# Side-chain recognition between a minibinder and ribonuclease H

The target was ribonuclease H from Anaerofustis sp.

Target sequence: MYKIYTDGSCLKNPGKGGWAFAIFKNNKLLQLGSGANSNTTNNRMELTAIIKALKFTKFKNIDIYSDSQWCINCAQNIWKKKANLDLWKEFENYSKTKNINFHWVKGHSGNKYNDFVDKLAFKEASQI

Starting minibinder: MNFFEFFEKHKDILVDFFDDAEEMKDFFRSNIAFGMPFFEDLTEDQISELFELADKLYEEKAAQ

Predicted complex (target, then binder):
Amino acid sequence: MYKIYTDGSCLKNPGKGGWAFAIFKNNKLLQLGSGANSNTTNNRMELTAIIKALKFTKFKNIDIYSDSQWCINCAQNIWKKKANLDLWKEFENYSKTKNINFHWVKGHSGNKYNDFVDKLAFKEASQI
Amino acid sequence: MNFFEFFEKHKDILVDFFDDAEEMKDFFRSNIAFGMPFFEDLTEDQISELFELADKLYEEKAAQ
Repeated sequence: MYKIYTDGSCLKNPGKGGWAFAIFKNNKLLQLGSGANSNTTNNRMELTAIIKALKFTKFKNIDIYSDSQWCINCAQNIWKKKANLDLWKEFENYSKTKNINFHWVKGHSGNKYNDFVDKLAFKEASQI
Repeated sequence: MNFFEFFEKHKDILVDFFDDAEEMKDFFRSNIAFGMPFFEDLTEDQISELFELADKLYEEKAAQ
């Protein structure tokens, strides 16, 4: 079972942001990615982290962990997608070939894997 | 950005994540063997330096 942790960060909303993902199997880190954007929003970075992970991974059966209620609820069609429709189109393109289970995690709650991607995303935002 | 540049930028976060140098080196080995794009552009010298840095960083951490 492949688990993907994702997080996004924005120093000011809108403002400088960063995103990160990390891919695990059997609790071992396999792969990771991160990046920055000089003018973005927190929701855009949270969703970008998921999109980048989906674009990067070749795995079809994946668990995605995010602390973004907005991302998870919109991705599961529980909430209507009203904003960031450009990113939601990109999400649909990469997600349609995959079997994804979404899991919410409480941010800053001592979860080692969520804390890891949180630090990466924050550092990316801070260094631009 | 290749993995060597990423590692230099984020080594403090990576050192805190892994339990010891051998776990970090196993991560390097897996990605190199898998032919991951992040590792594709690494020279043999850069790969050797990554393994040396892993040992050095955990020795430094243990000394604190």

All structures and binding outcomes here were predicted by computation, and none was measured experimentally.

## 1. Variant F38L

For F38L, the predicted verdict was a binder equivalent to the starting design. The binder's loop residue Phe38 had only grazed target Leu32, and leucine made no lasting contact, so there seemed little to lose. The starting design remained the parent sequence, the best so far and the basis for the next mutation.

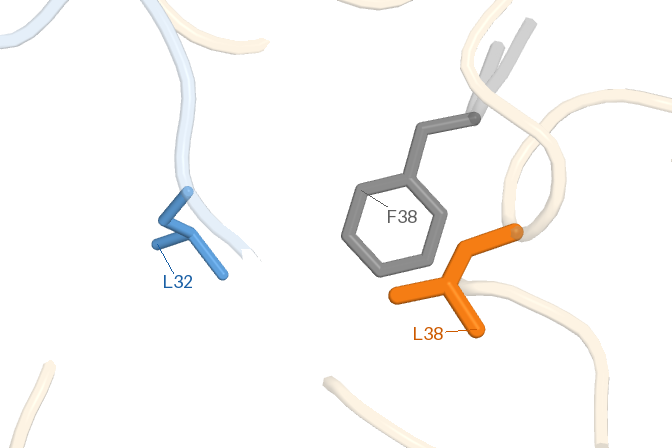
F38L is shown near target Leu32, with the old side chain gray, the new one orange and target residues blue. In every panel, a dashed line is a polar contact in that particular model; a bond that most other predictions lack is treated as absent in the text.

## 2. Variant F34Q

In predicted binding, F34Q matched the parent sequence. Neither phenylalanine nor glutamine at this position in the binder's second helix held a steady contact with the target, and the mutation was not kept.

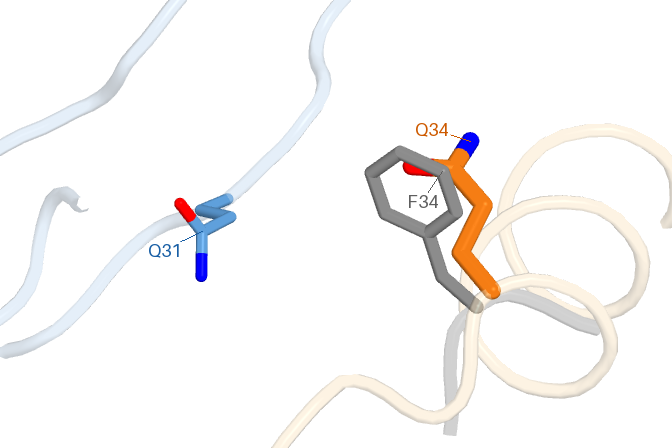
F34Q is shown with target Gln31.

## 3. Variant F17L

In the F17L variant, modeled recognition of the target was about equal to that of the parent sequence. Phe17, in the binder's first helix, had nestled against target Phe24, Leu29, Lys112, Tyr113 and Phe116, with a backbone hydrogen bond to Lys112. Leucine retained only Leu29, Tyr113 and Phe116. New contacts may have compensated: binder Phe6 met target Leu120, and binder Asp12 formed a salt bridge with target Lys123. Phe17 stayed.

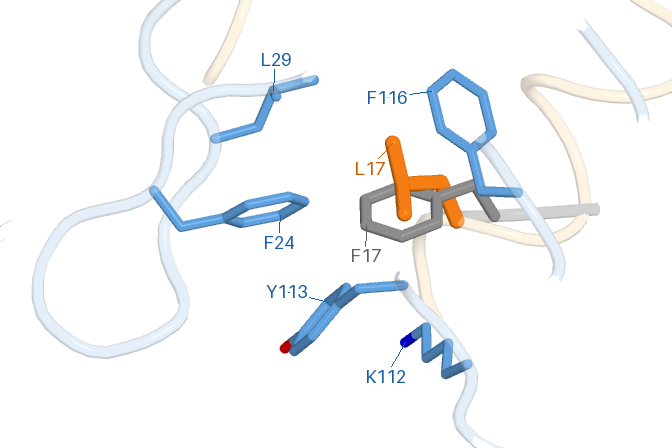
F17L is shown with target Phe24, Leu29, Lys112, Tyr113 and Phe116.

## 4. Variant K9Y

As a variant of the parent sequence, K9Y was predicted to be a stronger binder. Lys9, in the binder's first helix, had formed a salt bridge with target Glu124 and rested against Gln127. Tyrosine hydrogen-bonded to both, lay against Glu124 and preserved the backbone hydrogen bond to target Lys123. A ring tipped with a hydroxyl plausibly suited this polar helix surface by combining packing with hydrogen bonding.

Other changes may have contributed: binder His10 exchanged target Leu120 and Glu124 for Leu32, and binder Asp26 gained a salt bridge with target Lys28. K9Y was carried forward.

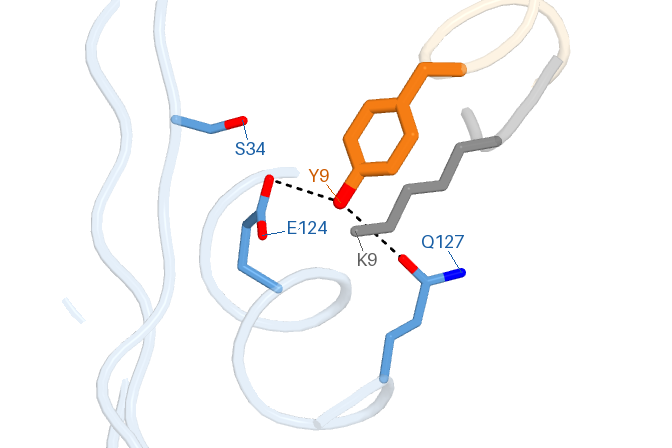
K9Y is shown with target Ser34, Glu124 and Gln127.

## 5. Variant F34I

The modeled complex suggested that F34I left binding essentially unchanged from the parent sequence. Binder Phe34 now lay against target Leu30, and isoleucine supplied the same nonpolar contact. Packing was gained elsewhere, while the salt bridge from binder Asp26 to target Lys28 was lost. The mutation was set aside.

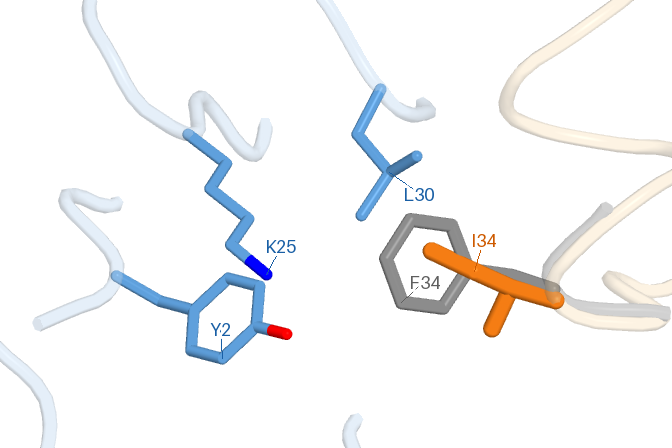
F34I is shown with target Tyr2, Lys25 and Leu30.

## 6. Variant H10F

For H10F, the computed verdict was an improved binder relative to the parent sequence. His10, in the binder's first helix, had touched Leu32 on a target strand, whereas phenylalanine settled against Phe116, Lys119 and Leu120 on a target helix. The more hydrophobic ring probably suited this patch of aromatic and aliphatic groups.

The binder also shifted. Its Met1 reached target Lys123, Glu124 and Gln127, while its Tyr9 gave up hydrogen bonds to Lys123 and Glu124, so the gain may not have been purely local. H10F joined K9Y in the parent sequence.

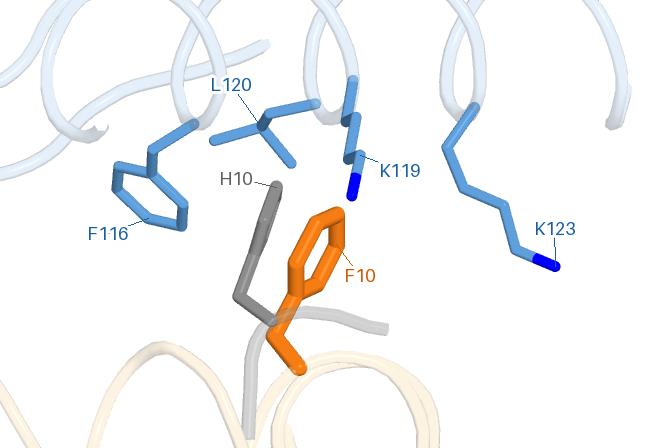
H10F is shown with target Phe116, Lys119, Leu120 and Lys123, the old binder superimposed on the new pose.

## 7. Variant Y9K

The reversion Y9K underperformed the parent sequence in predicted binding. Binder Tyr9 had been leaning on target Lys123. Lysine recovered its original contacts, including the salt bridge with target Glu124, but the pose shifted and binder Met1 left that helix. Tyrosine was thus preferred beside either histidine or phenylalanine at position 10, perhaps because its ring helped seat the binder, and it was retained.

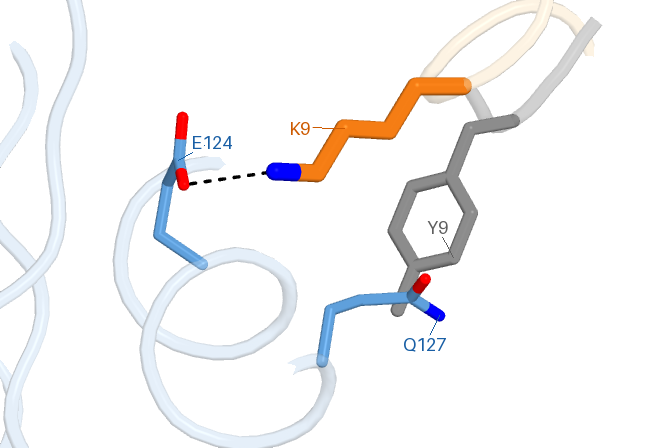
Y9K is shown with target Glu124 and Gln127, the old binder superimposed on the new pose.

## 8. Variant I13W

In the I13W variant, predicted recognition was on a par with the parent sequence. Ile13, in the binder's first helix, had contacted target Phe116, and tryptophan extended to Lys112, Asp115 and Lys119 as well. Binder Phe17 lost its packing against target Lys112, suggesting that the large ring partly redistributed contact. Ile13 stayed.

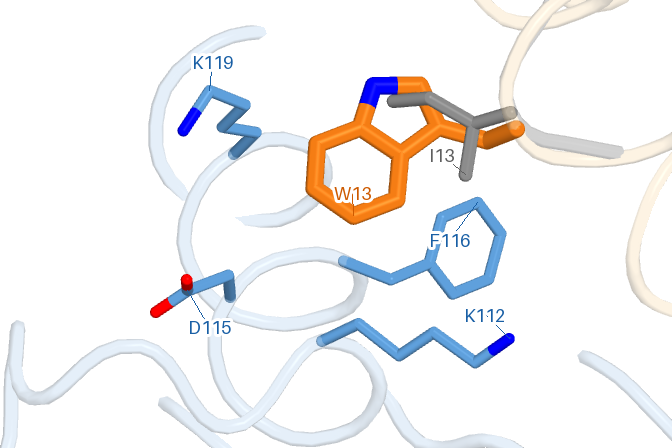
I13W is shown with target Lys112, Asp115, Phe116 and Lys119.

## 9. Variant F34I

As a variant of the parent sequence now bearing K9Y and H10F, F34I was predicted to be about equally effective. Binder Phe34 had rested against target Lys58, and isoleucine met Gln31 instead. This apparently even exchange was not adopted.

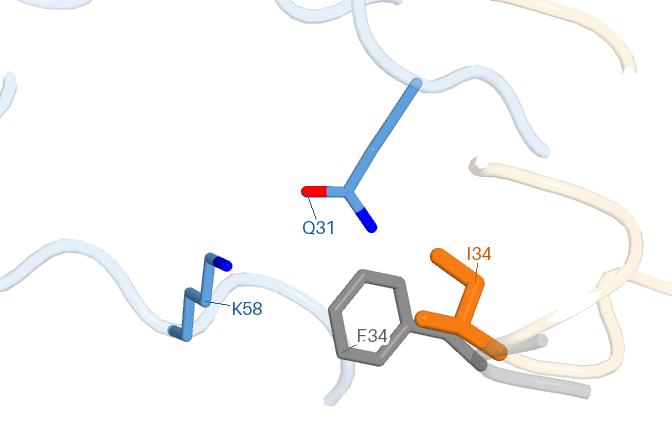
F34I is shown with target Gln31 and Lys58.

## 10. Variant E5Q

The modeled complex suggested that E5Q did not appreciably change binding relative to the parent sequence. Glu5, in the binder's first helix, had only brushed target Gln127, and glutamine found no steady partner. The charge appeared unimportant, and Glu5 remained.

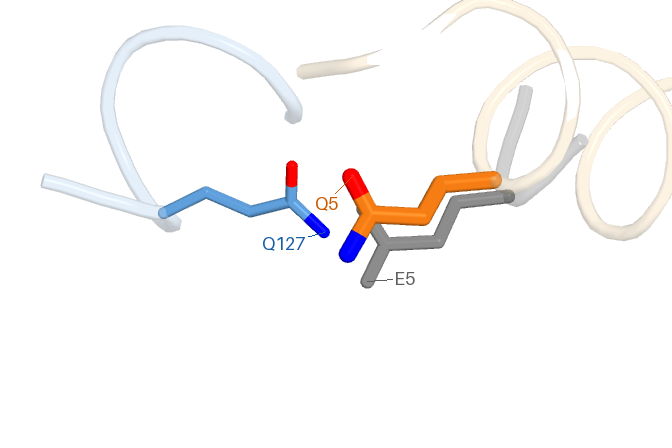
E5Q is shown with target Gln127.

## 11. Variant N31Y

For N31Y, the predicted verdict was a binder equivalent to the parent sequence. Asn31, in the binder's second helix, had hydrogen-bonded to the backbone of target Leu30 and Leu32. Tyrosine kept the bond to Leu32 and packed against that residue. Gains and losses elsewhere may have canceled: binder Phe38 reached target Trp19 and Phe21, while binder Met36 left Phe21. The mutation was not kept.

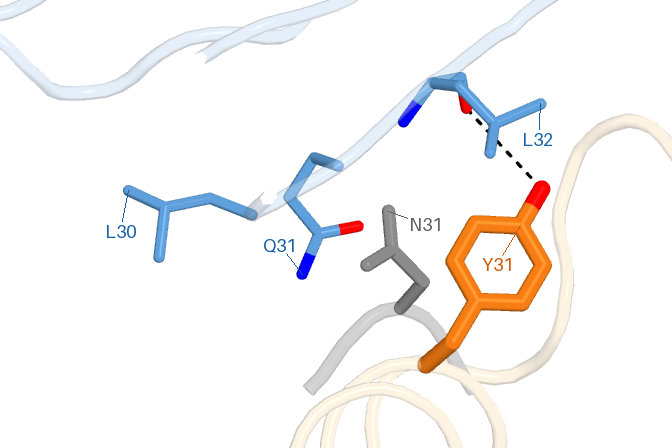
N31Y is shown with target Leu30, Gln31 and Leu32.

## 12. Variant D16W

D16W fell short of the parent sequence in computed binding. At this position in the binder's first helix, aspartate and tryptophan both merely skimmed target Lys112, and elsewhere binder Met1 lost target Gln127. The contacts offered no clear explanation, although removing a negative charge near lysine may have mattered. Asp16 was retained.

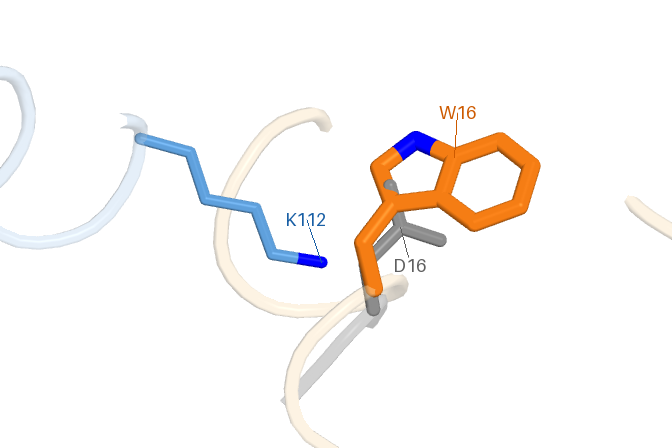
D16W is shown with target Lys112.

## 13. Variant F34V

In the F34V variant, modeled recognition was about equal to that of the parent sequence. Valine gave up the contact between binder Phe34 and target Lys58 and scarcely reached Gln31, suggesting that the ring was dispensable. The parent sequence stood.

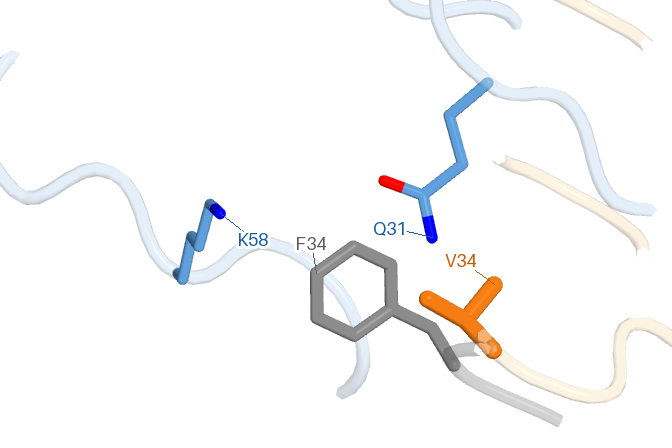
F34V is shown with target Gln31 and Lys58.

## 14. Variant F18I

As a variant of the parent sequence, F18I was predicted to be a weaker binder. Phe18, in the loop after the binder's first helix, had packed against target Leu29. Isoleucine did too, but neighboring binder Phe17 lost its own contact with Leu29. The smaller, branched side chain may have supported this hydrophobic cluster less well, and it was rejected.

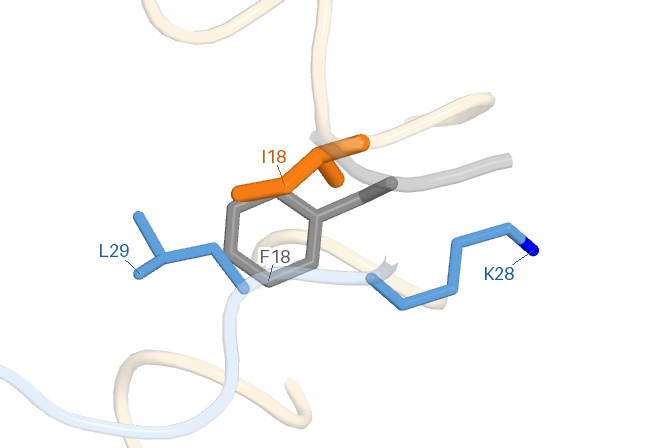
F18I is shown with target Lys28 and Leu29.

## 15. Variant F34E

The modeled complex suggested that F34E neither tightened nor loosened binding relative to the parent sequence. Glutamate preserved the packing of binder Phe34 against target Lys58 and added a salt bridge to it. The cost of removing water from the charges may have offset their attraction. Phe34 stayed.

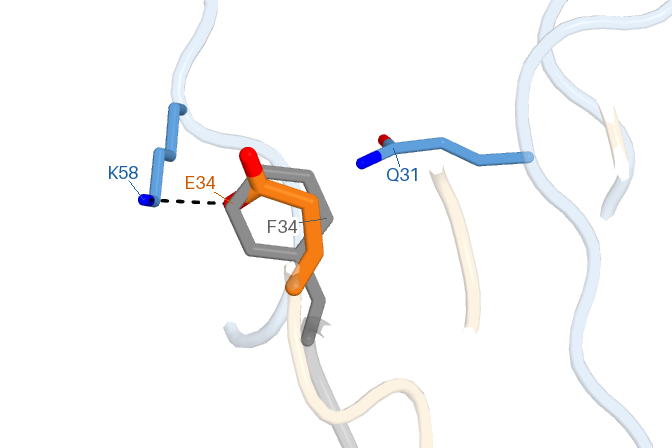
F34E is shown with target Gln31 and Lys58.

## 16. Variant F18T

For F18T, the predicted verdict was a binder severely impaired relative to the parent sequence. Unlike binder Phe18, threonine held no steady contact with target Leu29, and binder Leu14 also parted from target Phe116. New hydrogen bonds elsewhere did not compensate. The decline from phenylalanine through isoleucine to threonine suggested a need for hydrophobic bulk, and Phe18 was retained.

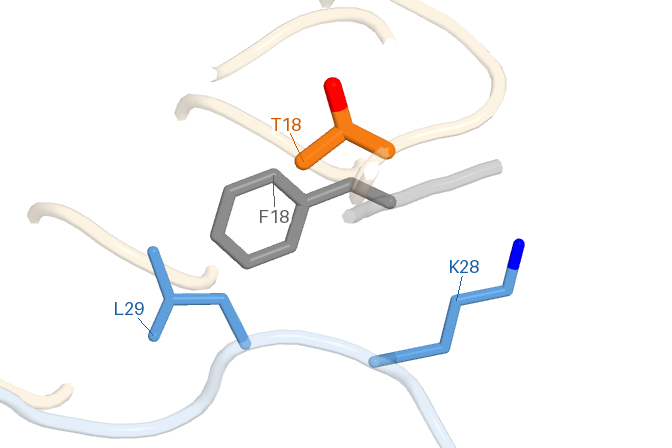
F18T is shown with target Lys28 and Leu29.

## 17. Variant E5M

E5M matched the parent sequence in predicted binding. Methionine, like binder Glu5 before it, made only glancing contact with target Gln127, and binder Met1 lost that residue without evident cost. The mutation was set aside.

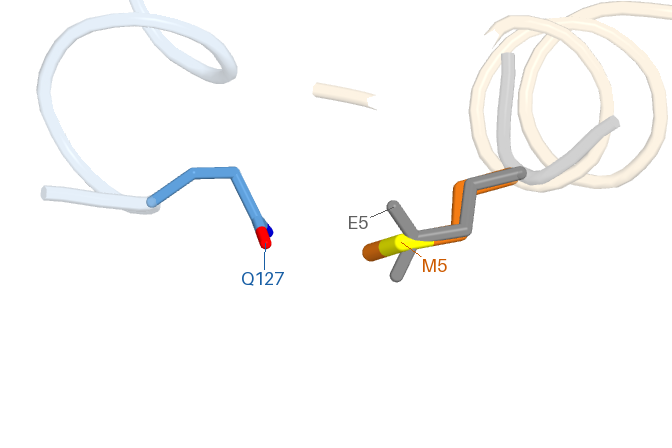
E5M is shown with target Gln127.

## 18. Variant N31V

In the N31V variant, predicted recognition improved over the parent sequence. Valine surrendered the hydrogen bonds from binder Asn31 to the backbone of target Leu30 and Leu32 and only lightly touched Gln31 and Leu32, so its own contacts did not explain the gain.

Nearby, binder Ser30 gained a hydrogen bond to target Gln31, and binder Met36 packed against the same residue, although binder Met1 and Phe34 lost contacts. A compact nonpolar side chain may have let the helix settle against the target strand better than polar asparagine or bulky tyrosine had. N31V was kept.

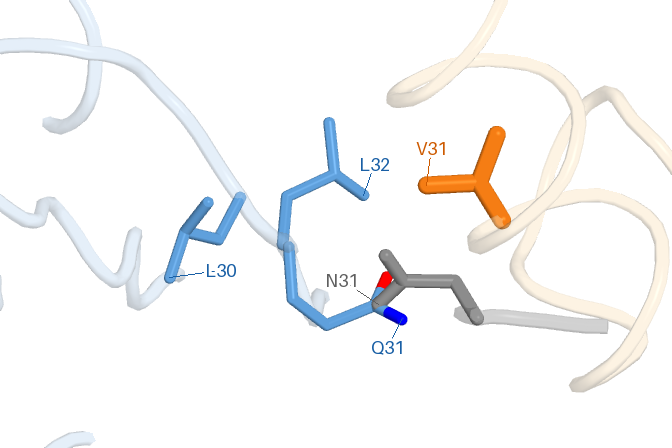
N31V is shown with target Leu30, Gln31 and Leu32.

## What the target favored

The best design combined K9Y, H10F and N31V. Its predicted binding was far better than that of the starting design, and its interface was modeled with confidence.

Final minibinder: MNFFEFFEYFKDILVDFFDDAEEMKDFFRSVIAFGMPFFEDLTEDQISELFELADKLYEEKAAQ

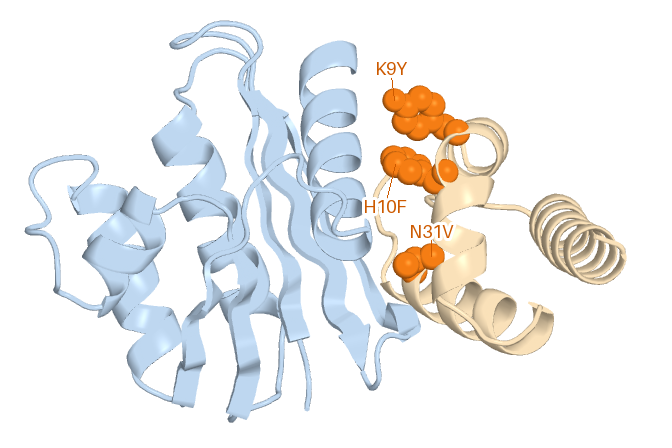
The final complex is shown with the target pale blue, the binder pale orange and the side chains of K9Y, H10F and N31V as orange spheres.

The predictions favored a binder that covered both the target strand from Leu29 to Leu32 and the helix face bearing Phe116, Lys119, Leu120 and Lys123. Binder Tyr9, Phe10, Ile13 and Leu14 lined the helix, Phe6, Phe18, Phe27 and Met36 covered the strand, and Phe17 spanned the two. Binder Asp19 and Glu23 added salt bridges with target Lys28.

The preferred binder side chains were tyrosine at 9, hydrophobic aromatic rings at 10 and 18, and compact valine at 31. Position 17 accepted leucine and position 13 tryptophan, both still hydrophobic, while positions 5, 34 and 38 were indifferent to the mutations tried. The predictions disfavored lysine at 9, tryptophan in place of Asp16 and, most strongly, a small polar residue at 18. They gave no reliable reward for simply adding bulk or a salt bridge.